# A nanobody against a Bacteroidota antibiotic biosynthesis monooxygenase

The surface this nanobody covers runs from a helical stretch of the target, through a short loop, and onto neighboring β-strands, mixing nonpolar side chains with charged ones. The target is an antibiotic biosynthesis monooxygenase from Bacteroidota, possibly a single domain of it. All structures and changes in binding described here come from computation, not from measurement.

Target sequence: MEKEVIVKWTIKETETAEILKLLPALAEATKKEPGNVYYAIYQSETNPHELILHERYTDAQAQEDHKNSAHYQAIVAGKIIPHLEAREVYVVKQLF

Starting nanobody: QVQLVESGGGSVQAGGSLRLSCVASGDVPRIKIMGWFRQAPGKEREGVAALRVASGSTYYADSVKGRFTVSLDNAKNTVYLQMNSLKPEDTALYYCAADLFESRELLIPEVYAYWGQGTQVTVSA

Backbone model:
Amino acid sequence: MEKEVIVKWTIKETETAEILKLLPALAEATKKEPGNVYYAIYQSETNPHELILHERYTDAQAQEDHKNSAHYQAIVAGKIIPHLEAREVYVVKQLF
Amino acid sequence: QVQLVESGGGSVQAGGSLRLSCVASGDVPRIKIMGWFRQAPGKEREGVAALRVASGSTYYADSVKGRFTVSLDNAKNTVYLQMNSLKPEDTALYYCAADLFESRELLIPEVYAYWGQGTQVTVSA
């Protein structure tokens, strides 16, 4: 069963410019994962420190493989998460 | 960053007990939630027990209520899982997880950013 998540990151204002520089490499590596179906990062038009991530994986194992990956560990867990003010995760199912 | 190291796994006969430990290091003061997850062969990873660091509130999967107890020792940065009355179906790789943000749902693996490598628990009939 596919796994799909929507994640909202609120970045500390002083860190946003540096965090944005990490995103191209993160997105590129994630899209190369065999189990990644979709990966997109959006920035709010009204608050540049707010990002939305839309992620879809072929199954639960594929999502766990993403979290165990070198790029997730080094970039997301290591550099991004520590500089967030908030992180909200929504496990979702597409209806339409 | 947060690092998590589990220990205390092993083999035990049905009806026995084990206590798992998970030592946290790194950005420990920022941790808001901690939990235990398990993955049996051929199954998806599932939430077992979790707690909120600030309030001490605890949460359990129905399959382990009354048998397992999660607790936190703030002085040692260690979360424990006391597992009593173990059954063969409790056999799994057990993972410690932590996150720096609160969530309404603590038994969902997707909300946790930091994970340990796991410790094996094997319960023989």
């Amino acid at each position: 069963m596919e796994k799909e998540v929507i994640v909202k990151w609120t970045i500390k204002e002083t860190e946003t410019a540096e965090i944005l520089k990490l995103l191209p490499a993160l997105a590129e590596a994630t899209k190369k994962e065999p189990g990644n179906v979709y990966y997109a990062i959006y920035q709010s038009e009204t608050n540049p420190h707010e990002l939305i991530l839309h992620e879809r994986y072929t199954d639960a194992q594929a999502q766990e493989d993403h979290k165990n990956s070198a790029h997730y560990q080094a970039i997301v867990a290591g550099k991004i998460i520590p500089h967030l003010e908030a992180r909200e995760v929504y496990v979702v199912k597409q209806l339409f | 960053q947060v690092q998590l190291v589990e220990s205390g796994g092993g083999s035990v006969q049905a009806g026995g007990s084990l206590r798992l430990s998970c030592v946290a290091s790194g950005d420990v003061p920022r941790i808001k939630i901690m939990g235990w997850f398990r993955q049996a062969p051929g199954k998806e990873r599932e939430g077992v027990a979790a707690l909120r660091v600030a309030s001490g509130s605890t949460y359990y999967a129905d399959s382990v209520k009354g048998r397992f107890t999660v607790s936190l020792d703030n002085a040692k940065n260690t979360v424990y899982l006391q597992m009593n009355s173990l059954k063969p179906e409790d056999t799994a790789l057990y993972y410690c997880a932590a996150d720096l943000f609160e969530s309404r749902e603590l038994l969902i693996p997707e909300v946790y950013a930091y994970w340990g490598q796991g410790t094996q628990v094997t319960v023989s009939a």

Residues are numbered sequentially along each chain, not by an antibody scheme. Every mutation is in the binder, and each step is compared with the parent sequence, the best design up to that point.

## Met34Leu/Asp99Ser/Ile108Leu

Met34 in CDR1 has no stable target contact. In CDR3, Asp99 forms a salt bridge with the target's Arg87, and Ile108 grazes its Val91. If these mutations go ahead, the parent sequence is predicted to be far outperformed, so all three are kept.

Leu34 and Ser99 make no lasting contact, and Leu108 still only grazes Val91. The binder's Glu110 shifts its backbone hydrogen bond from the target's Lys67 to Arg87. Giving up the salt bridge may let the loop settle against the strand, but no mutation can be credited individually.

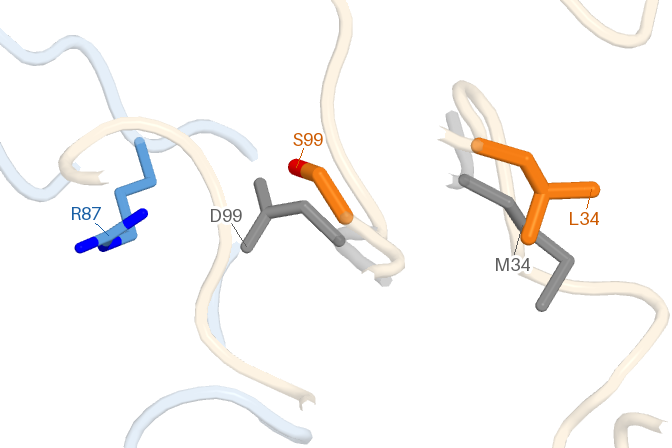
Asp99Ser and Met34Leu are shown with the target's Arg87, with old side chains gray, new ones orange and target residues blue. In every panel, a dashed line is a polar contact in that particular model; some don't hold up in repeat predictions, and the text doesn't count them.

## Arg104Glu/Leu106Pro

Neither of these CDR3 residues touches the target steadily. When the pair is introduced, predicted binding improves, and both are carried forward.

The new residues also lack steady contacts, so the interface offers no explanation. Proline may stiffen the loop, or the charge reversal may suit a site bearing several basic residues.

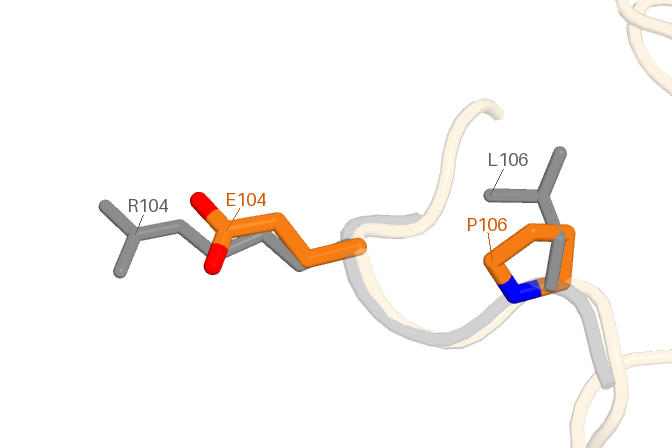
Arg104Glu and Leu106Pro are shown, with no target residue near enough to draw.

## Phe101Asn/Tyr114Ile

In CDR3, Phe101 lies against the target's Ile81 and its run from Leu84 to Arg87. Tyr114 rests on the target's Ala77 and Ile81 and hydrogen-bonds to the Ala77 backbone. With both replaced, the modelled hold loosens sharply, and the parent sequence stays.

The variant cannot be placed reliably, so its contacts are unknown. Removing two aromatic rings probably costs much buried surface.

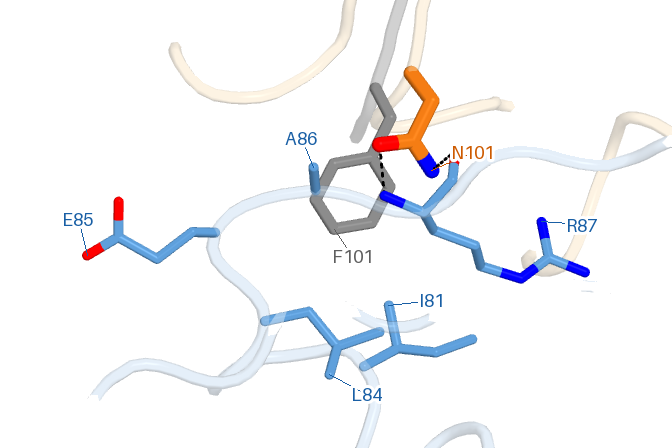
Phe101Asn is shown with the target's Ile81 and Leu84 through Arg87.

## Phe101Trp/Pro109Gln/Val111Trp

Phe101 covers the patch just described. In the starting design, Pro109 makes a backbone hydrogen bond to the target's Lys67, and Val111 makes one to Arg87. The predicted outcome is a large loss of affinity, and the mutations are dropped.

Again no trustworthy pose emerges. Two tryptophans may crowd the strand, although the effect of losing the proline cannot be separated from theirs.

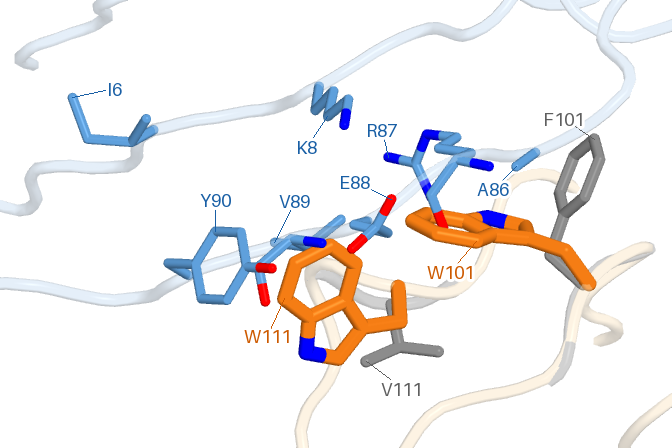
Phe101Trp and Val111Trp are laid onto the earlier pose, near target residues including Ala86 through Tyr90.

## Ala113Val

Ala113 in CDR3 touches only the target's Ile81. The Ala113Val variant is predicted to bind more avidly than the parent sequence, and it takes over that role.

Valine reaches the target's Tyr72, Ala77, Ile81 and Arg87, while framework Arg45 loses its packing against the target's Glu64. The two extra methyl groups appear to fill a largely nonpolar space between helix and strand.

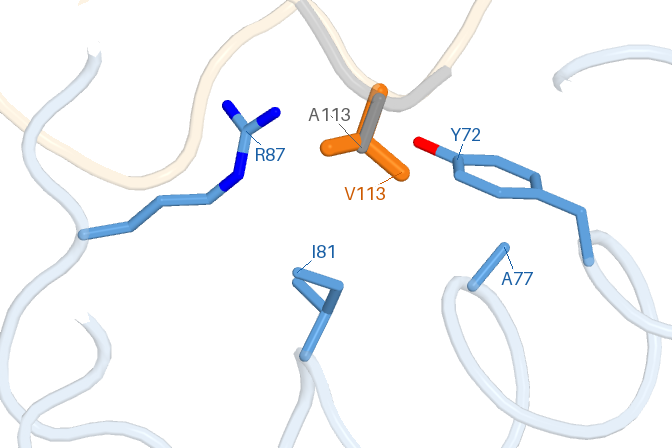
Ala113Val is shown with the target's Tyr72, Ala77, Ile81 and Arg87.

## Phe101Met

Phe101 spans the target's Ile81, Leu84, Glu85, Ala86 and Arg87. If methionine replaces it, the parent sequence is expected to be much the better binder, so phenylalanine stays.

Methionine retains only Leu84 and Ala86, and new packing between the binder's Glu110 and the target's Val89 does not compensate. Nonpolar character alone seems insufficient here, as a slim, flexible chain cannot cover what a flat ring does.

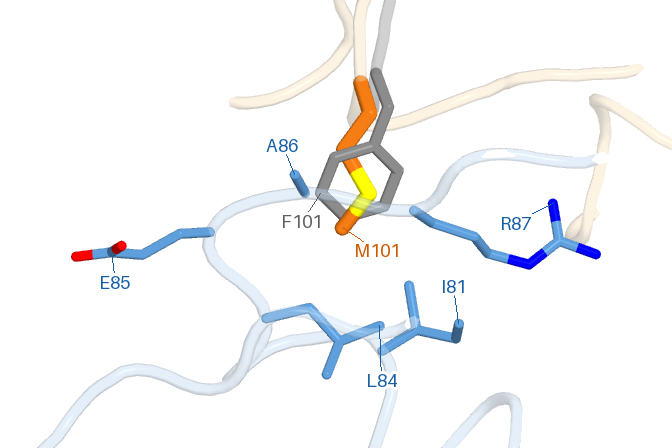
Phe101Met is shown with the target's Ile81 and Leu84 through Arg87.

## Glu102Asp/Tyr114Ile

Glu102 in CDR3 brushes the target's Arg87, while Tyr114 engages its Ala77 and Ile81. When these mutations are introduced, computed binding weakens, and neither is kept.

Asp102 still brushes Arg87, but Ile114 has no stable contact. The binder's Gln1, Arg30 and Val113 also lose packing on the target's Gly78, Pro82 and Ala77, respectively. The contacts point toward the missing tyrosine, though this step does not isolate it.

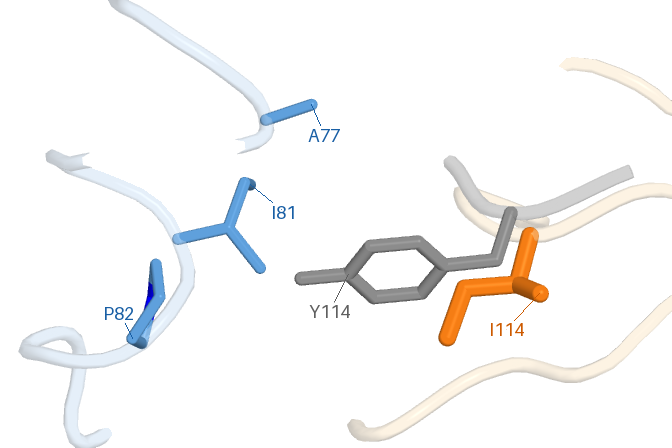
Tyr114Ile is shown with the target's Ala77, Ile81 and Pro82.

## Ser99Asp/Pro106Leu/Val113Ala

These mutations restore starting residues. Ser99 and Pro106 have no steady contacts, whereas Val113 sits among the target's Tyr72, Ala77, Ile81 and Arg87. With the reversions, the predicted hold loosens greatly, and they are discarded.

Asp99 regains its salt bridge with Arg87, Leu106 stays clear, and Ala113 makes only glancing contact. The binder's Phe101 loses the target's Ile81, and backbone bonds from Glu110 and Tyr112 return to the target's Lys67, with Glu110 releasing Arg87. As in the first step, the salt bridge accompanies the less favored arrangement, suggesting that an ion pair need not be an asset.

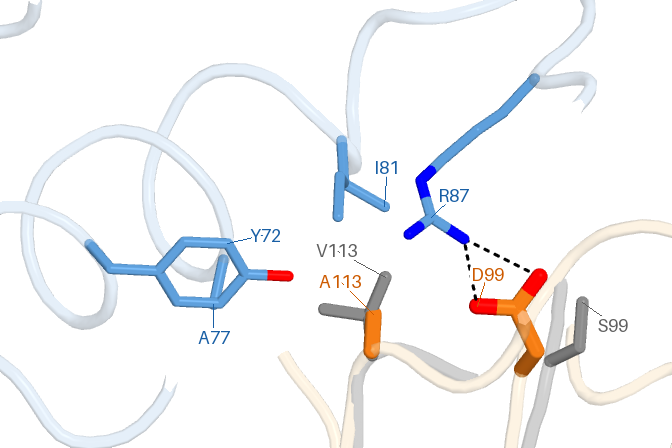
Val113Ala and Ser99Asp are shown with the target's Tyr72, Ala77, Ile81 and Arg87.

## Leu108Gly/Tyr112Phe

In CDR3, Leu108 lightly touches the target's Val91, and Tyr112 its Arg87. The prediction is a loss of affinity, so the parent sequence stands.

Phe112 keeps its light contact, Gly108 has none that persists, and the binder's Glu110 stops packing against the target's Gln63. Glycine may make the loop too flexible, but the lost hydroxyl could also matter.

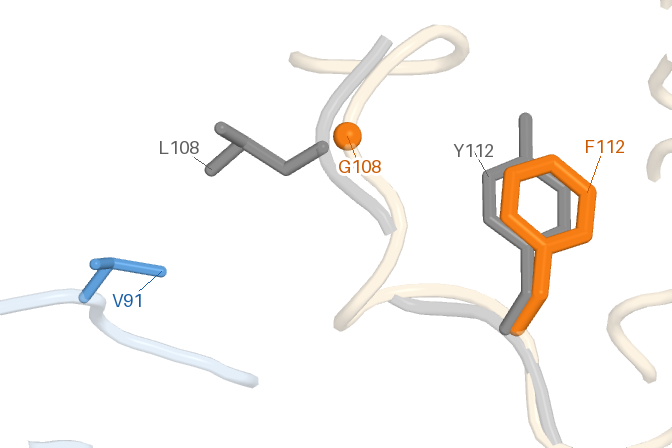
Tyr112Phe and Leu108Gly are shown with the target's Val91.

## Arg30Lys

Arg30 in CDR1 rests on the target's Pro82, hydrogen-bonds to its backbone, and lies near the like-charged Lys12. The Arg30Lys variant is expected to bind about as well as the parent sequence, which is retained.

Lysine loses both Pro82 interactions and remains near Lys12, implying that those interactions contribute little.

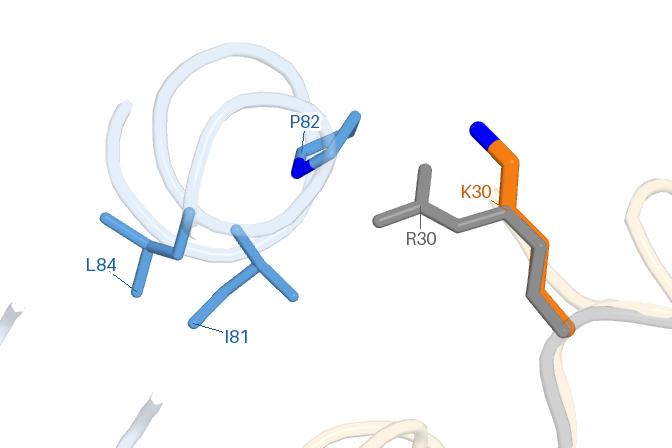
Arg30Lys is shown with the target's Ile81, Pro82 and Leu84.

## Val111Asn/Tyr114Val

Val111 makes a backbone hydrogen bond to the target's Arg87, and Tyr114 lies on its Ala77 and Ile81. If both mutations go ahead, the parent sequence is predicted to bind far better, so neither is adopted.

Asn111 merely skims the target's Arg87 and Val89, and Val114 makes no lasting contact. The binder's Gln1 and Arg30 lose the target's Gly78 and Pro82, respectively. Attachment to both strand and helix seems to suffer.

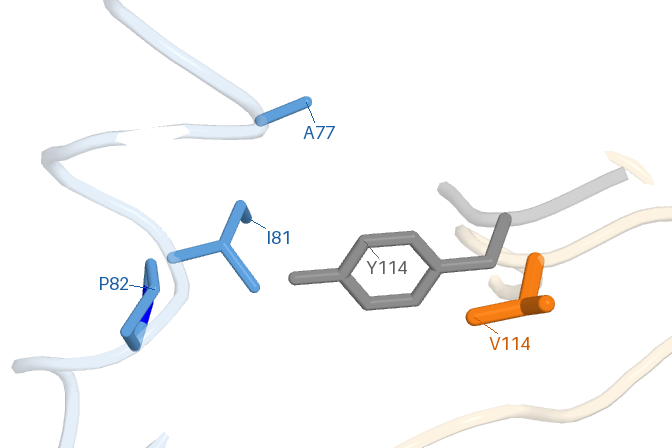
Tyr114Val is shown with the target's Ala77, Ile81 and Pro82.

## Leu100Tyr

Leu100 in CDR3 leans on the target's Ile81. When tyrosine is introduced, modelled binding improves, and the mutation joins the parent sequence.

Tyr100 has the same partner, so no new contact explains the gain. Its ring may simply cover the isoleucine more fully.

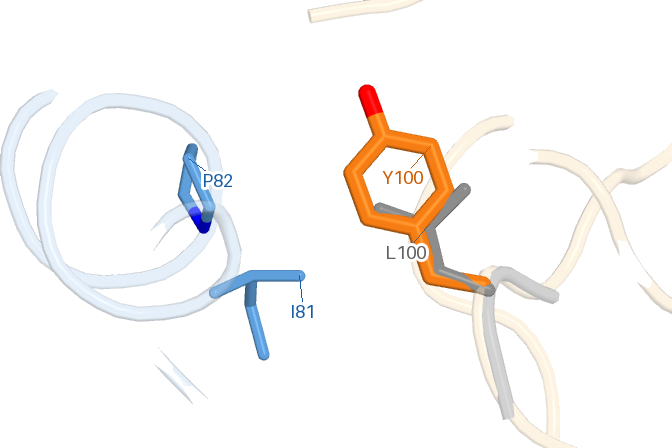
Leu100Tyr is shown with the target's Ile81 and Pro82.

## Phe101Pro/Glu110Leu/Tyr114Lys

Phe101 and Tyr114 both meet the target's Ile81 and nearby residues. Glu110 lies against its Gln63 and Val91 and makes a backbone hydrogen bond to Arg87. With these mutations, the expected hold loosens drastically, and the variant is set aside.

No dependable pose is found. Loss of both rings is a plausible cause, which leaves the effect of Leu110 unknown.

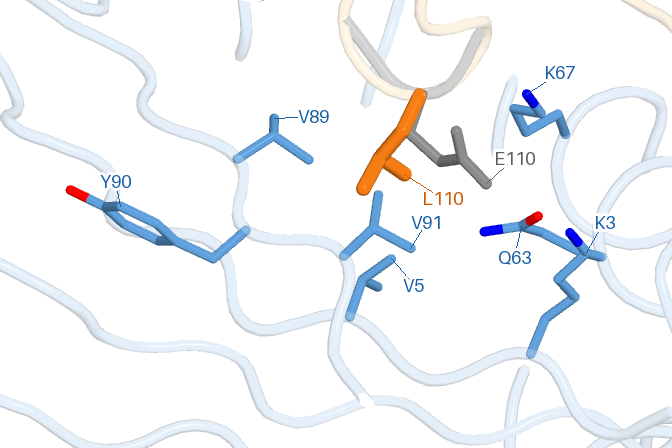
Glu110Leu is laid onto the earlier pose, near target residues including Val5, Gln63, Lys67 and Val91.

## Glu110Gln/Val111Gln

Both residues make backbone hydrogen bonds to the target's Arg87, and Glu110 also touches its Gln63 and Val91. The predicted outcome is essentially no change in affinity, and the parent sequence continues.

Both backbone bonds survive. Gln110 adds packing on the target's Val5 and a hydrogen bond to Gln63, Gln111 bonds to the target's Val89 backbone, and Leu108 settles onto Val91. The added hydrogen bonds may only replace bonds to water.

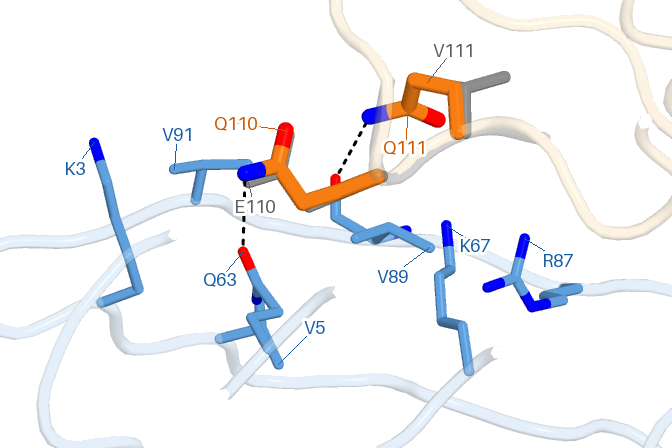
Glu110Gln and Val111Gln are shown with target residues including Val5, Gln63, Arg87, Val89 and Val91.

## Tyr114Asn

Tyr114 combines packing on the target's Ala77 and Ile81 with a hydrogen bond to the Ala77 backbone. The Tyr114Asn variant is predicted to bind far less avidly than the parent sequence and is not kept.

Asparagine makes no stable contact, and the binder's Gln1 loses the target's Ala77 and Gly78. Though able to hydrogen-bond, asparagine is probably too short to reach the helix.

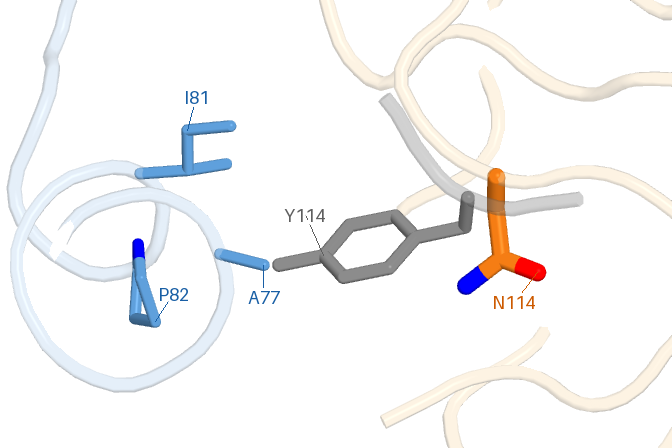
Tyr114Asn is shown with the target's Ala77, Ile81 and Pro82.

## Tyr114Leu

Here a nonpolar side chain replaces the tyrosine lying on the target's Ala77 and Ile81. If this mutation goes ahead, the parent sequence is expected to be by far the better binder, so tyrosine remains.

Leucine has no steady contact either, and Gln1 again leaves the target's Ala77 and Gly78. The position seems to need tyrosine's reach, although the roles of ring and hydroxyl are not separated.

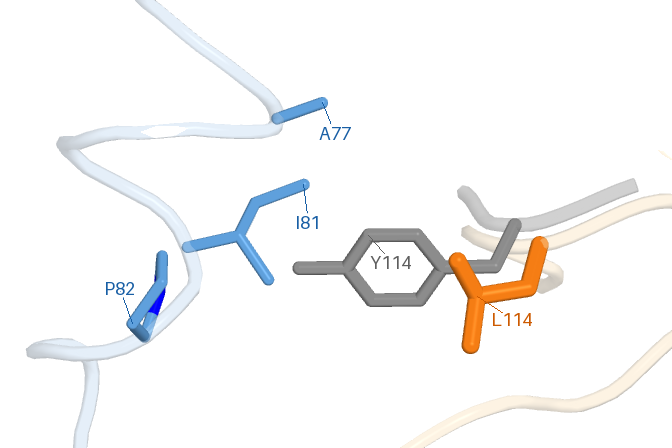
Tyr114Leu is shown with the target's Ala77, Ile81 and Pro82.

## What the target asks of a binder

The best design carries Met34Leu/Asp99Ser/Leu100Tyr/Arg104Glu/Leu106Pro/Ile108Leu/Ala113Val. It is predicted to bind far better than the starting nanobody, with a confidently modelled interface.

Final sequence: QVQLVESGGGSVQAGGSLRLSCVASGDVPRIKILGWFRQAPGKEREGVAALRVASGSTYYADSVKGRFTVSLDNAKNTVYLQMNSLKPEDTALYYCAASYFESEEPLLPEVYVYWGQGTQVTVSA

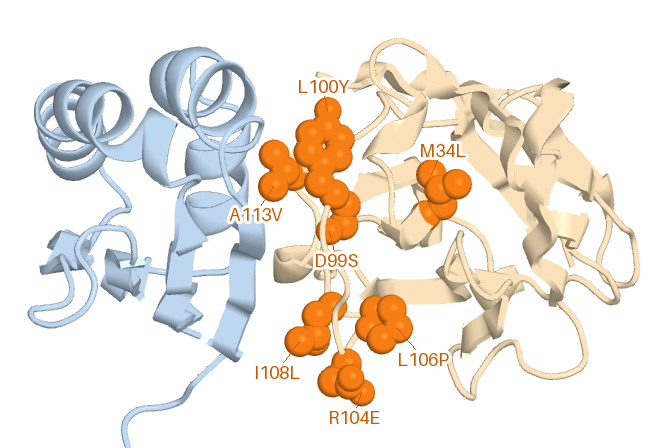
The final complex shows the target in pale blue, the binder in pale orange, and side chains that differ from the start as orange spheres.

The predictions favor a CDR3 that surrounds the target's Ile81 with nonpolar surface. They favor tyrosine at binder position 100, phenylalanine at 101 to span the target's Leu84 through Arg87, valine at 113 between helix and strand, and tyrosine at 114 to reach the Ala77 backbone. Binder positions 110 and 111 bond to the target's Arg87 through the backbone and together tolerate glutamine. Framework Glu44 and Arg45 form salt bridges with the target's Lys3 and Glu64, but their importance is untested.

The predictions disfavor every replacement tried for Phe101 or Tyr114, most clearly the single mutations to nonaromatic residues. With less certainty, because these come in combinations, they also disfavor aspartate at 99, glycine at 108 and tryptophan at 111. On this surface, close nonpolar fit appears to count for more than additional polar contacts.